The surface covered by the binder was mostly loop, with polar and charged side chains set among tyrosines and aliphatic residues. It belonged to a DUF386 domain-containing protein from Muribaculaceae, and the binder was a helical minibinder of 93 residues. All structures and changes in binding described here were computed, and none was measured.

Target sequence: MFIGTTSDVRLATKLHPKIKKFFEFVATHNFEELPLGKIAIDGDNVFVMNLSIDGIEADKQPLEMHRNYIDIHVVLDGVEHIGWRPIERVSSYSQLYKVDDDCALSMDRPDFYVTLHTGDFCIVFPEDPHAPAISNGKIRKLIGKVKI

Starting binder: GKSRRERIREAFDELMREIEYHTDLFFGALERAVETESREELEEAFRNFMAVVEEAFEDFARKAGGDIGEEREEFERLAERIRERFREFLAEL

This is the structural model for those sequences.
């Protein structure tokens, strides 16, 4: 799991060329002027979900995990808490992995939570089960998807 | 291109691999839980795991729409093997 802020993406962009492509797109676009929903950057290889969502309570948000995509969570406005538990410690699955969704779910309690403020981002890999969108209020956010 | 029947069979084979993978993870967690959980708690965890496994098959069955008699029989055999594995696990406590 990699945590940073969009004011300095230099280290994050060195992790993968497609992560660099995502951050270059974010730096050159105003998402308030773009439609909500899916925006393609490089077909299915790199895309972004432009979202305005209500936060969920921590005890109601499952851990989710992916196999074929890296997620990049970027807060545009509001405060988001993201729970984390490493894949090898997830023991109680509420949904087995579904290929069509690239997702499995668990109601296991996260080991810890990180707090993201406006401009912060969190990159999660397949090894990073995570419980996103936890907040008392609305969150304006992006979810970048990078195919691996 | 692939026929509908071929897509159903491929989806089923993938589901069975996922069930086996998660079964291994579940029993790994169960081994660790022996030190802290009662027999009743282990049995409840197993019931919950099997409910998730059964729902995964039913979700596949709904998407397939029909013509899955062979797949249901194979699933039922796997489910029974998982129950046998749990009985053996309990017998070694």
């Amino acid at each position: 799991m990699f945590i940073g802020t969009t004011s300095d993406v230099r280290l994050a962009t060195k992790l993968h060329p497609k992560i660099k492509k995502f951050f270059e797109f974010v730096a050159t676009h105003n998402f308030e002027e773009l439609p909500l929903g899916k925006i393609a950057i490089d077909g299915d290889n790199v895309f972004v979900m432009n979202l305005s969502i209500d936060g969920i309570e921590a005890d109601k948000q499952p851990l989710e995990m992916h196999r074929n995509y890296i997620d990049i969570h970027v807060v545009l406005d509001g405060v988001e808490h993201i729970g984390w538990r490493p894949i090898e410690r997830v023991s109680s699955y509420s949904q087995l992995y579904k290929v069509d969704d690239d997702c499995a779910l668990s109601m296991d309690r996260p080991d810890f939570y990180v707090t993201l403020h406006t401009g912060d981002f969190c990159i999660v890999f397949p090894e990073d089960p995570h419980a996103p969108a936890i907040s008392n209020g609305k969150i304006r956010k992006l979810i970048g998807k990078v195919k691996i | 291109g692939k026929s509908r029947r071929e897509r159903i069979r491929e989806a089923f084979d993938e589901l069975m691999r996922e069930i086996e993978y998660h079964t291994d993870l579940f029993f790994g967690a169960l081994e660790r839980a022996v030190e802290t959980e009662s027999r009743e708690e282990l049995e409840e965890a197993f019931r919950n795991f099997m409910a998730v496994v059964e729902e995964a098959f039913e979700d596949f069955a709904r998407k397939a729409g029909g013509d899955i008699g062979e797949e249901r029989e194979e699933f039922e055999r796997l489910a029974e093997r998982i129950r046998e594995r749990f009985r053996e696990f309990l017998a070694e406590l």

At the start, binder helix 1 laid Glu14, Glu18, His22, Leu25 and Ala29 along the target loop from Val99 back to Ser91, with Glu18 also forming a salt bridge to target Arg67. From helix 2, Val52 and Ala56 rested against target Leu96.

## Trial 1: Position 52

Isoleucine in place of Val52 in the binder weakened predicted binding. The valine had fitted against target Ser94 and Leu96, whereas the variant could not be placed reliably on the target. This suggested little room for even one more carbon.

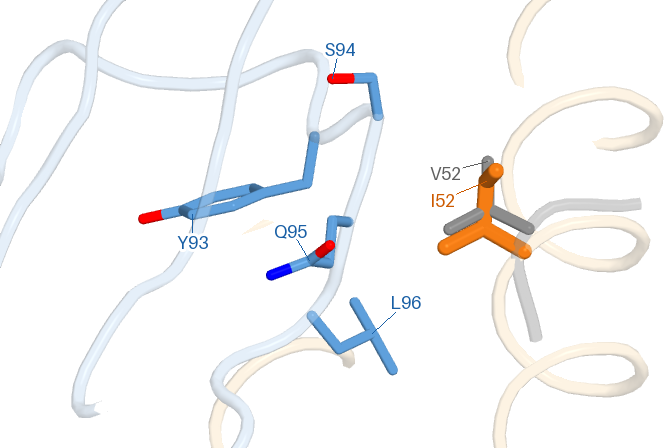
Isoleucine in place of binder Val52 near target Ser94 and Leu96, with the old side chain gray, the new one orange and target residues blue. Throughout, dashed lines are the polar contacts of just the one model drawn; the description keeps to bonds found in a majority of the models.

## Trial 2: Position 45

Checked in silico, lysine in place of Ala45 looked like a wash. The alanine, on helix 2, had no lasting contact with the target, and the longer lysine only grazed target Ser92. The edit was set aside.

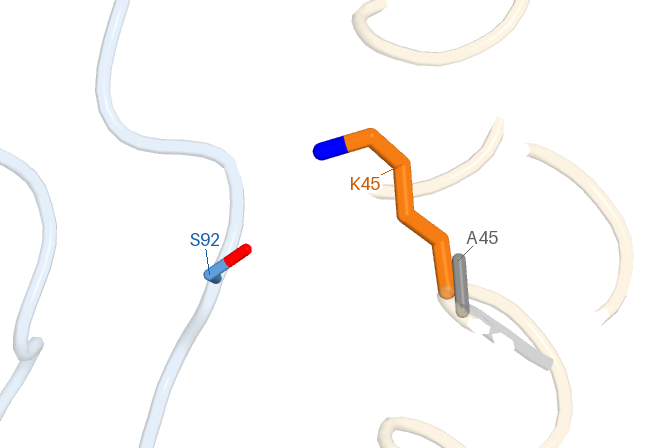
Lysine in place of binder Ala45, beside target Ser92.

## Trial 3: Position 56

Phenylalanine in place of Ala56 seemed to leave predicted affinity where it was. The ring kept alanine's contact with target Leu96 and also reached Tyr97 and Lys98. The wider contact brought no evident benefit, and the starting binder remained the working design.

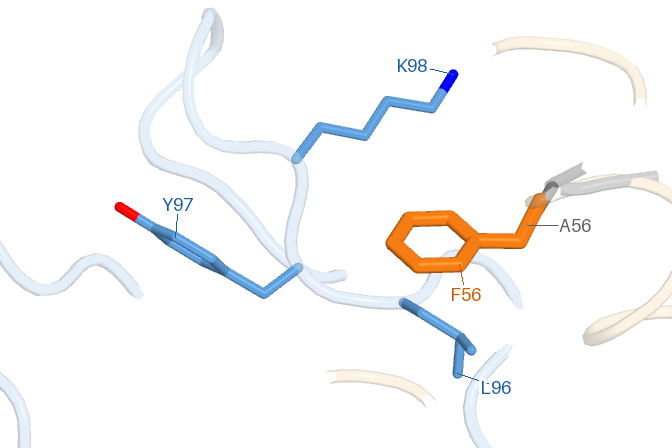
Phenylalanine in place of binder Ala56, with target Leu96, Tyr97 and Lys98.

## Trial 4: Positions 14, 22 and 27

Arginine in place of Glu14, phenylalanine in place of His22 and leucine in place of Phe27 together strengthened predicted binding. Arg14 still lay against target Val99 and added hydrogen bonds to target Asn68 and Tyr97. His22 had touched target Tyr93 and Leu96 and hydrogen-bonded to the Tyr97 backbone. Phe22 gave up that bond but nestled among all three residues, along with target Arg67 and Ala104, a setting that plausibly suited a nonpolar ring.

Position 27 made no consistent contact in either form. Elsewhere, binder Glu18, Leu25 and Phe49 gained packing against target Arg67, Ile87 and Tyr93, respectively. The trial could not apportion credit, and all three edits entered the working design.

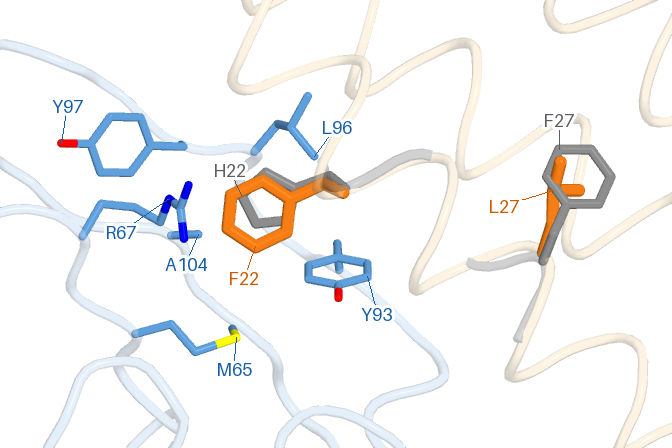
Phenylalanine in place of binder His22 and leucine in place of Phe27, with the old binder overlaid on the new pose near target Arg67, Tyr93, Leu96 and Tyr97.

## Trial 5: Position 45

Modelled on the new working design, lysine in place of Ala45 looked like a large upgrade. Where alanine had offered no stable contact, the lysine's amino group now hydrogen-bonded to target Ser91 and Ser92. Binder Phe26 also met target Ser91 and Tyr93, and binder Ala29 met target Arg89, although Arg14 lost its bond to target Tyr97.

The same edit had made no clear difference in trial 2, so the intervening edits had probably seated the binder with the serines in reach. Lys45 was carried forward.

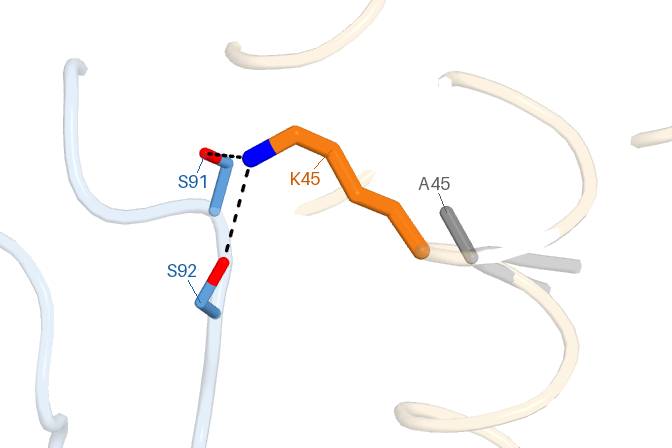
Lysine in place of binder Ala45, with target Ser91 and Ser92.

## Trial 6: Position 88

Arginine in place of the binder's Glu88 appeared to leave computed affinity about level. Neither side chain engaged the target from this helix 3 position, which may explain why reversing the charge mattered so little. Binder Ala29 lost touch with target Ser91, and the edit was not kept.

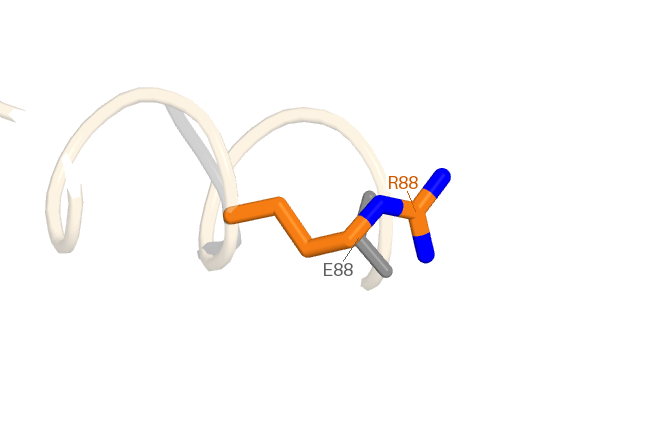
Arginine in place of binder Glu88, with no target residue near enough to be drawn.

## Trial 7: Position 45

Asparagine in place of Lys45 weakened modelled binding. The hydrogen bonds to target Ser91 and Ser92 gave way to a faint contact with Ser91. Binder Tyr21 also lost its hydrogen bond to target Arg67, and Ala29 its contact with target Arg89. Asparagine can donate hydrogen bonds but was presumably too short here, and lysine stayed.

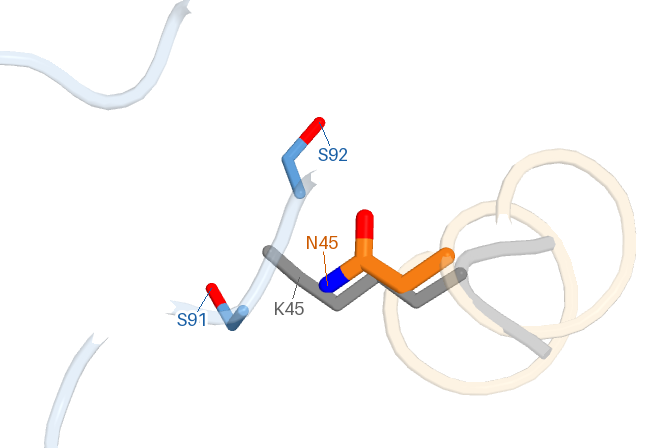
Asparagine in place of binder Lys45, with target Ser91 and Ser92.

## Trial 8: Position 19

In silico, leucine in place of Ile19 looked like a large downgrade. Isoleucine had only brushed target Leu96, while leucine sat against it. Binder Tyr21 and Phe49 gained contacts with target Ile87 and Leu96, but binder Ala29, Val52 and Ala56 parted from target Arg89, Tyr93 and Leu96, respectively. This mixed exchange did not explain so large a drop. Ile19 was retained.

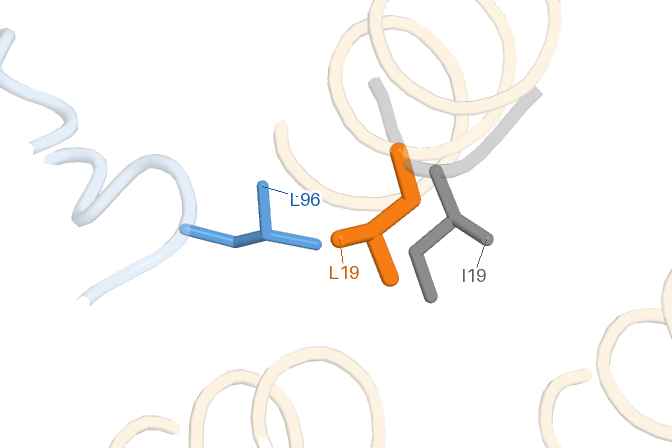
Leucine in place of binder Ile19, beside target Leu96.

## Trial 9: Position 33

It seemed that leucine in place of Ala33 left predicted affinity higher. Alanine had made no regular contact from this spot late in helix 1, and leucine merely skimmed target Ser91. Far along the helix, Arg14 regained its hydrogen bond to target Tyr97, so the benefit may have been indirect. Leu33 joined the working design.

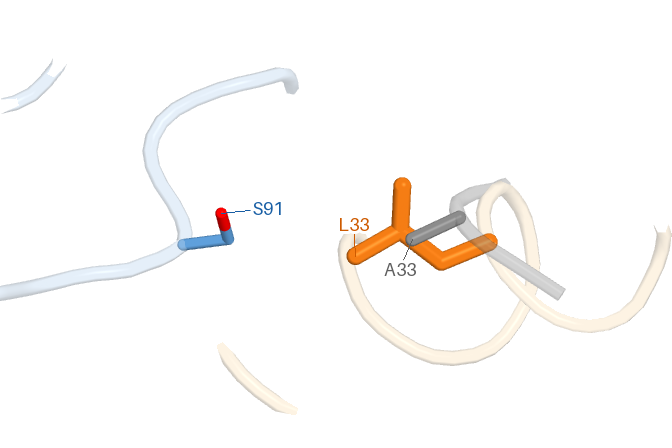
Leucine in place of binder Ala33, near target Ser91.

## Trial 10: Position 18

Proline in place of Glu18 weakened predicted binding. Proline still touched target Tyr97 but lost the packing and salt bridge with target Arg67. The hydrogen bonds from binder Arg14 and Tyr21 disappeared too, while Val52 picked up target Gln95. Lacking a backbone amide hydrogen, proline may have disturbed helix 1 as well as removing a charge. Glu18 stayed.

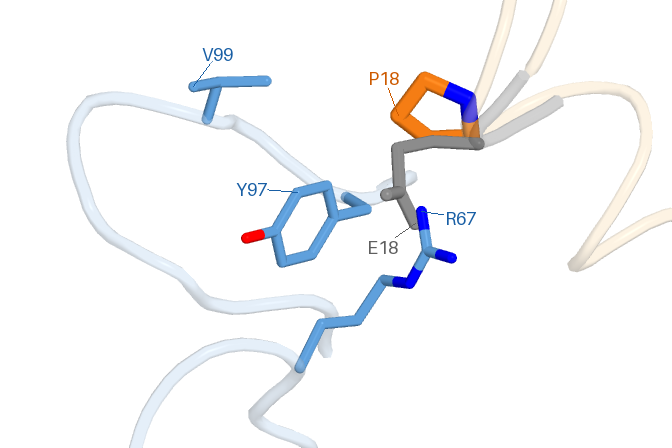
Proline in place of binder Glu18, with target Arg67, Tyr97 and Val99.

## Trial 11: Position 14

When modelled, methionine in place of Arg14 looked like a downgrade. It preserved the contact with target Val99 but not the hydrogen bonds to Asn68 and Tyr97, suggesting that arginine's polar tip mattered. Binder Tyr21 lost its bond to target Arg67 and Val53 its contact with target Leu96, although Val52 gained target Gln95. Arginine was kept.

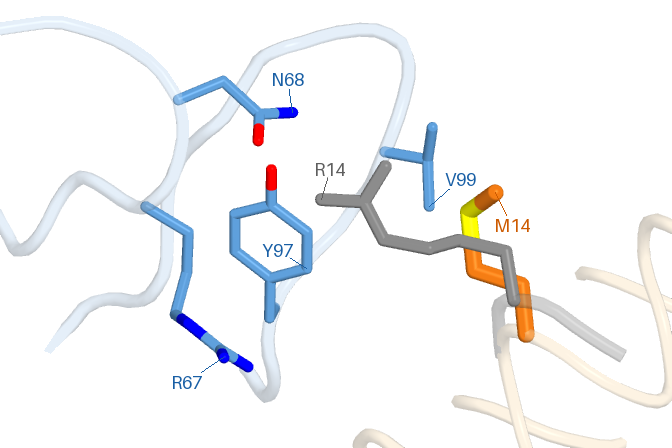
Methionine in place of binder Arg14, with target Asn68, Tyr97 and Val99.

## Trial 12: Positions 18, 33 and 56

Tyrosine in place of Glu18, with isoleucine in place of both Leu33 and Ala56, appeared to leave predicted affinity far lower. The old residues had paired with target Arg67, grazed Ser91 and rested on Leu96, respectively, but the variant had no dependable bound arrangement. Removing the salt bridge was one possible cause, inseparable here from adding two β-branched residues to helices. None of the edits was kept.

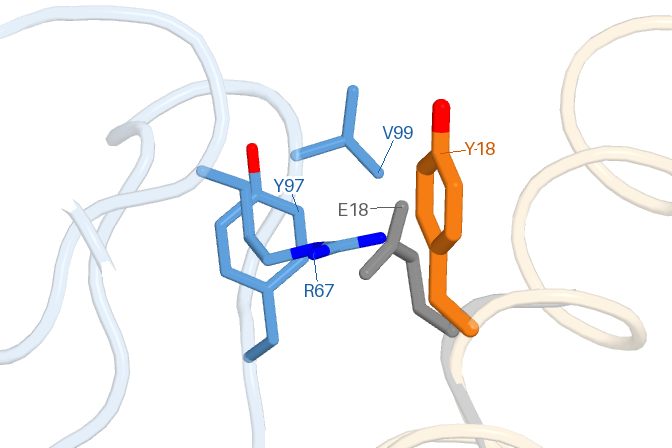
Tyrosine in place of binder Glu18, with the variant overlaid on the earlier pose near target Arg67, Tyr97 and Val99.

## Trial 13: Positions 22, 25 and 45

Tyrosine in place of Phe22, tryptophan in place of Leu25 and arginine in place of Lys45 together weakened computed binding. Tyr22 bonded to the backbone of target Tyr97, as histidine had, and lost the packing against target Arg67, Tyr97 and Ala104. Position 25 moved from target Ile87 to Ser91, Ser92 and Tyr93, while Arg45 scarcely reached Ser91 and made neither serine hydrogen bond.

Binder Arg14 also lost its hydrogen bonds. Binder Asp59 gained a salt bridge to target Lys98, but binder Lys63 came near that same positive charge. No single edit could be blamed, and all were dropped.

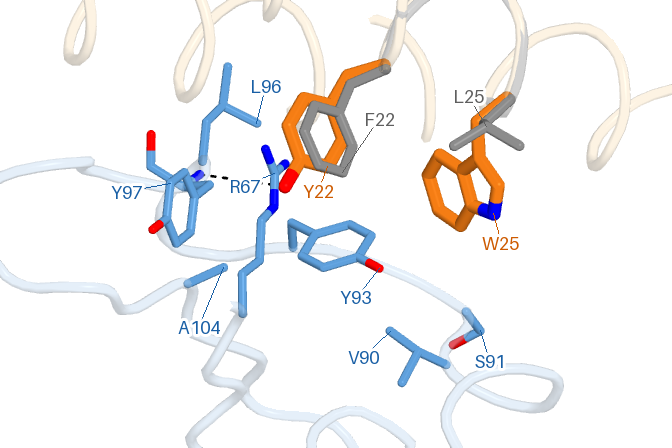
Tyrosine in place of binder Phe22 and tryptophan in place of Leu25, with the old binder overlaid on the new pose near target Arg67, Ser91, Tyr93 and Tyr97.

## Trial 14: Position 22

Checked computationally, leucine in place of Phe22 looked like a large downgrade. Leucine held on to target Tyr93 and Leu96 but missed Arg67, Tyr97 and Ala104, and binder Arg14 lost both hydrogen bonds. Nonpolar character alone was apparently insufficient without the breadth of the ring. Phe22 remained.

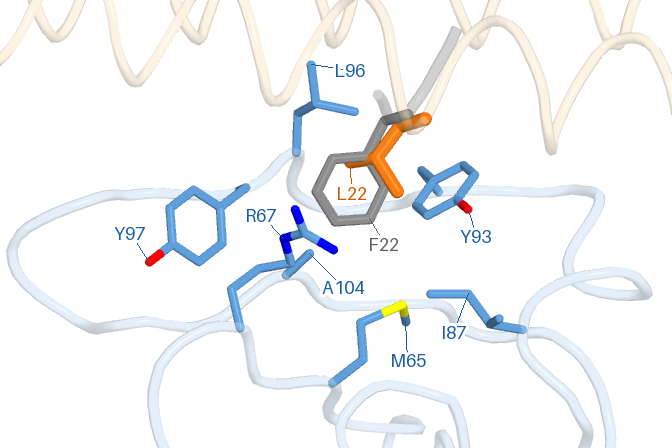
Leucine in place of binder Phe22, among target Arg67, Tyr93, Leu96, Tyr97 and Ala104.

## Trial 15: Positions 29, 32 and 52

Serine in place of Ala29, tyrosine in place of Arg32 and phenylalanine in place of Val52 seemed to leave modelled affinity much lower. Ala29 had touched target Ser91, Arg32 had hydrogen-bonded to the backbone of target Glu88, and Val52 had fitted against target Tyr93, Ser94 and Leu96. No trustworthy complex emerged, and the variant was discarded. Crowding at position 52 would agree with trial 1, although the other edits could have contributed.

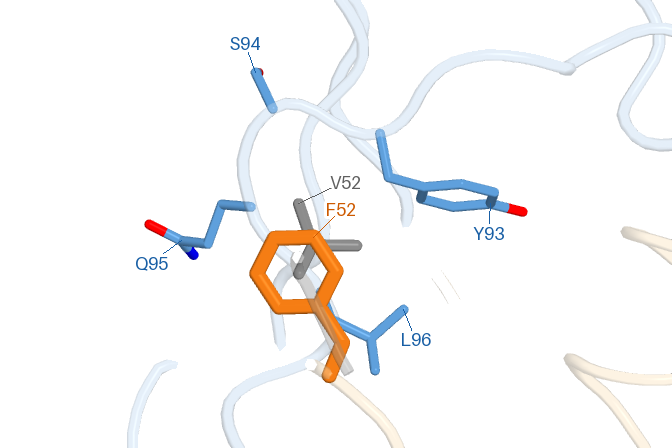
Phenylalanine in place of binder Val52, with target Tyr93, Ser94, Gln95 and Leu96.

## Trial 16: Positions 14, 22 and 45

Glutamate in place of Arg14, with leucine in place of both Phe22 and Lys45, greatly weakened predicted binding. The edits removed the central ring and the groups that had bonded to target Asn68, Tyr97, Ser91 and Ser92, and the binder's placement became uncertain. Leu22 alone had already been costly, but each edit's share here was unknown. The working design stood.

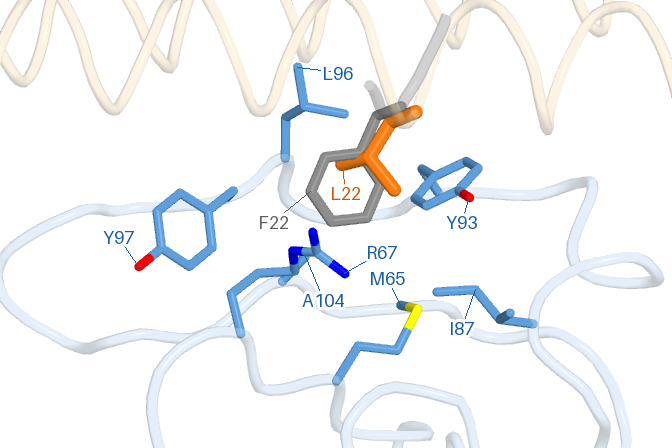
Leucine in place of binder Phe22, with target Met65, Arg67, Tyr93 and Tyr97.

## Trial 17: Position 79

In the model, valine in place of Ala79 looked like a wash. Neither residue made a lasting contact with the target from helix 3, and the edit was not adopted.

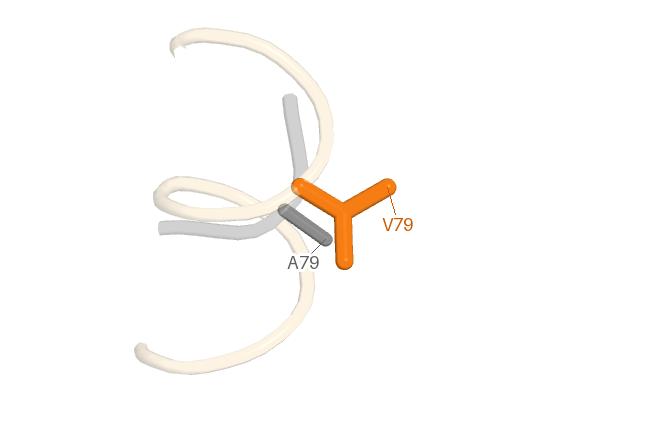
Valine in place of binder Ala79, with no target residue close enough to be shown.

## What the predictions favored

The best design came from trial 9 and carried Arg14, Phe22, Leu27, Leu33 and Lys45. Its interface was modelled with confidence, and its predicted binding was far better than that of the starting binder.

Final binder: GKSRRERIREAFDRLMREIEYFTDLFLGALERLVETESREELEEKFRNFMAVVEEAFEDFARKAGGDIGEEREEFERLAERIRERFREFLAEL

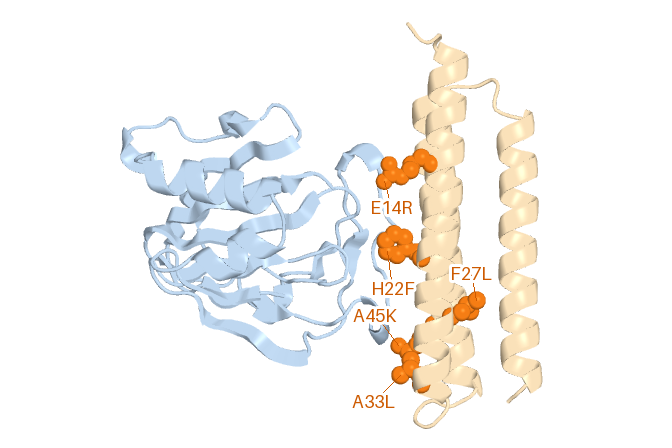
The final complex, with the target pale blue, the binder pale orange and side chains that differ from the start as orange spheres.

The predictions favored phenylalanine at binder position 22, set among target Arg67, Tyr93, Leu96, Tyr97 and Ala104. Around it they favored charged side chains with specific partners: Arg14 for target Asn68 and Tyr97, Glu18 for target Arg67, and Lys45 for target Ser91 and Ser92, the last helping only after helix 1 had been edited. Binder Ile19, Val52, Val53 and Ala56 surrounded target Leu96 with aliphatic groups, and Leu33 helped despite little direct contact. Binder Tyr21, Arg32 and Lys63 added polar contacts with target Arg67, Glu88 and Asp100, though none was tested alone.

The predictions argued against enlarging Val52, placing leucine at 19 or 22, putting proline at 18, shortening Lys45 or removing the polar tip of Arg14. The two edits on helix 3, away from the interface, offered no predicted gain.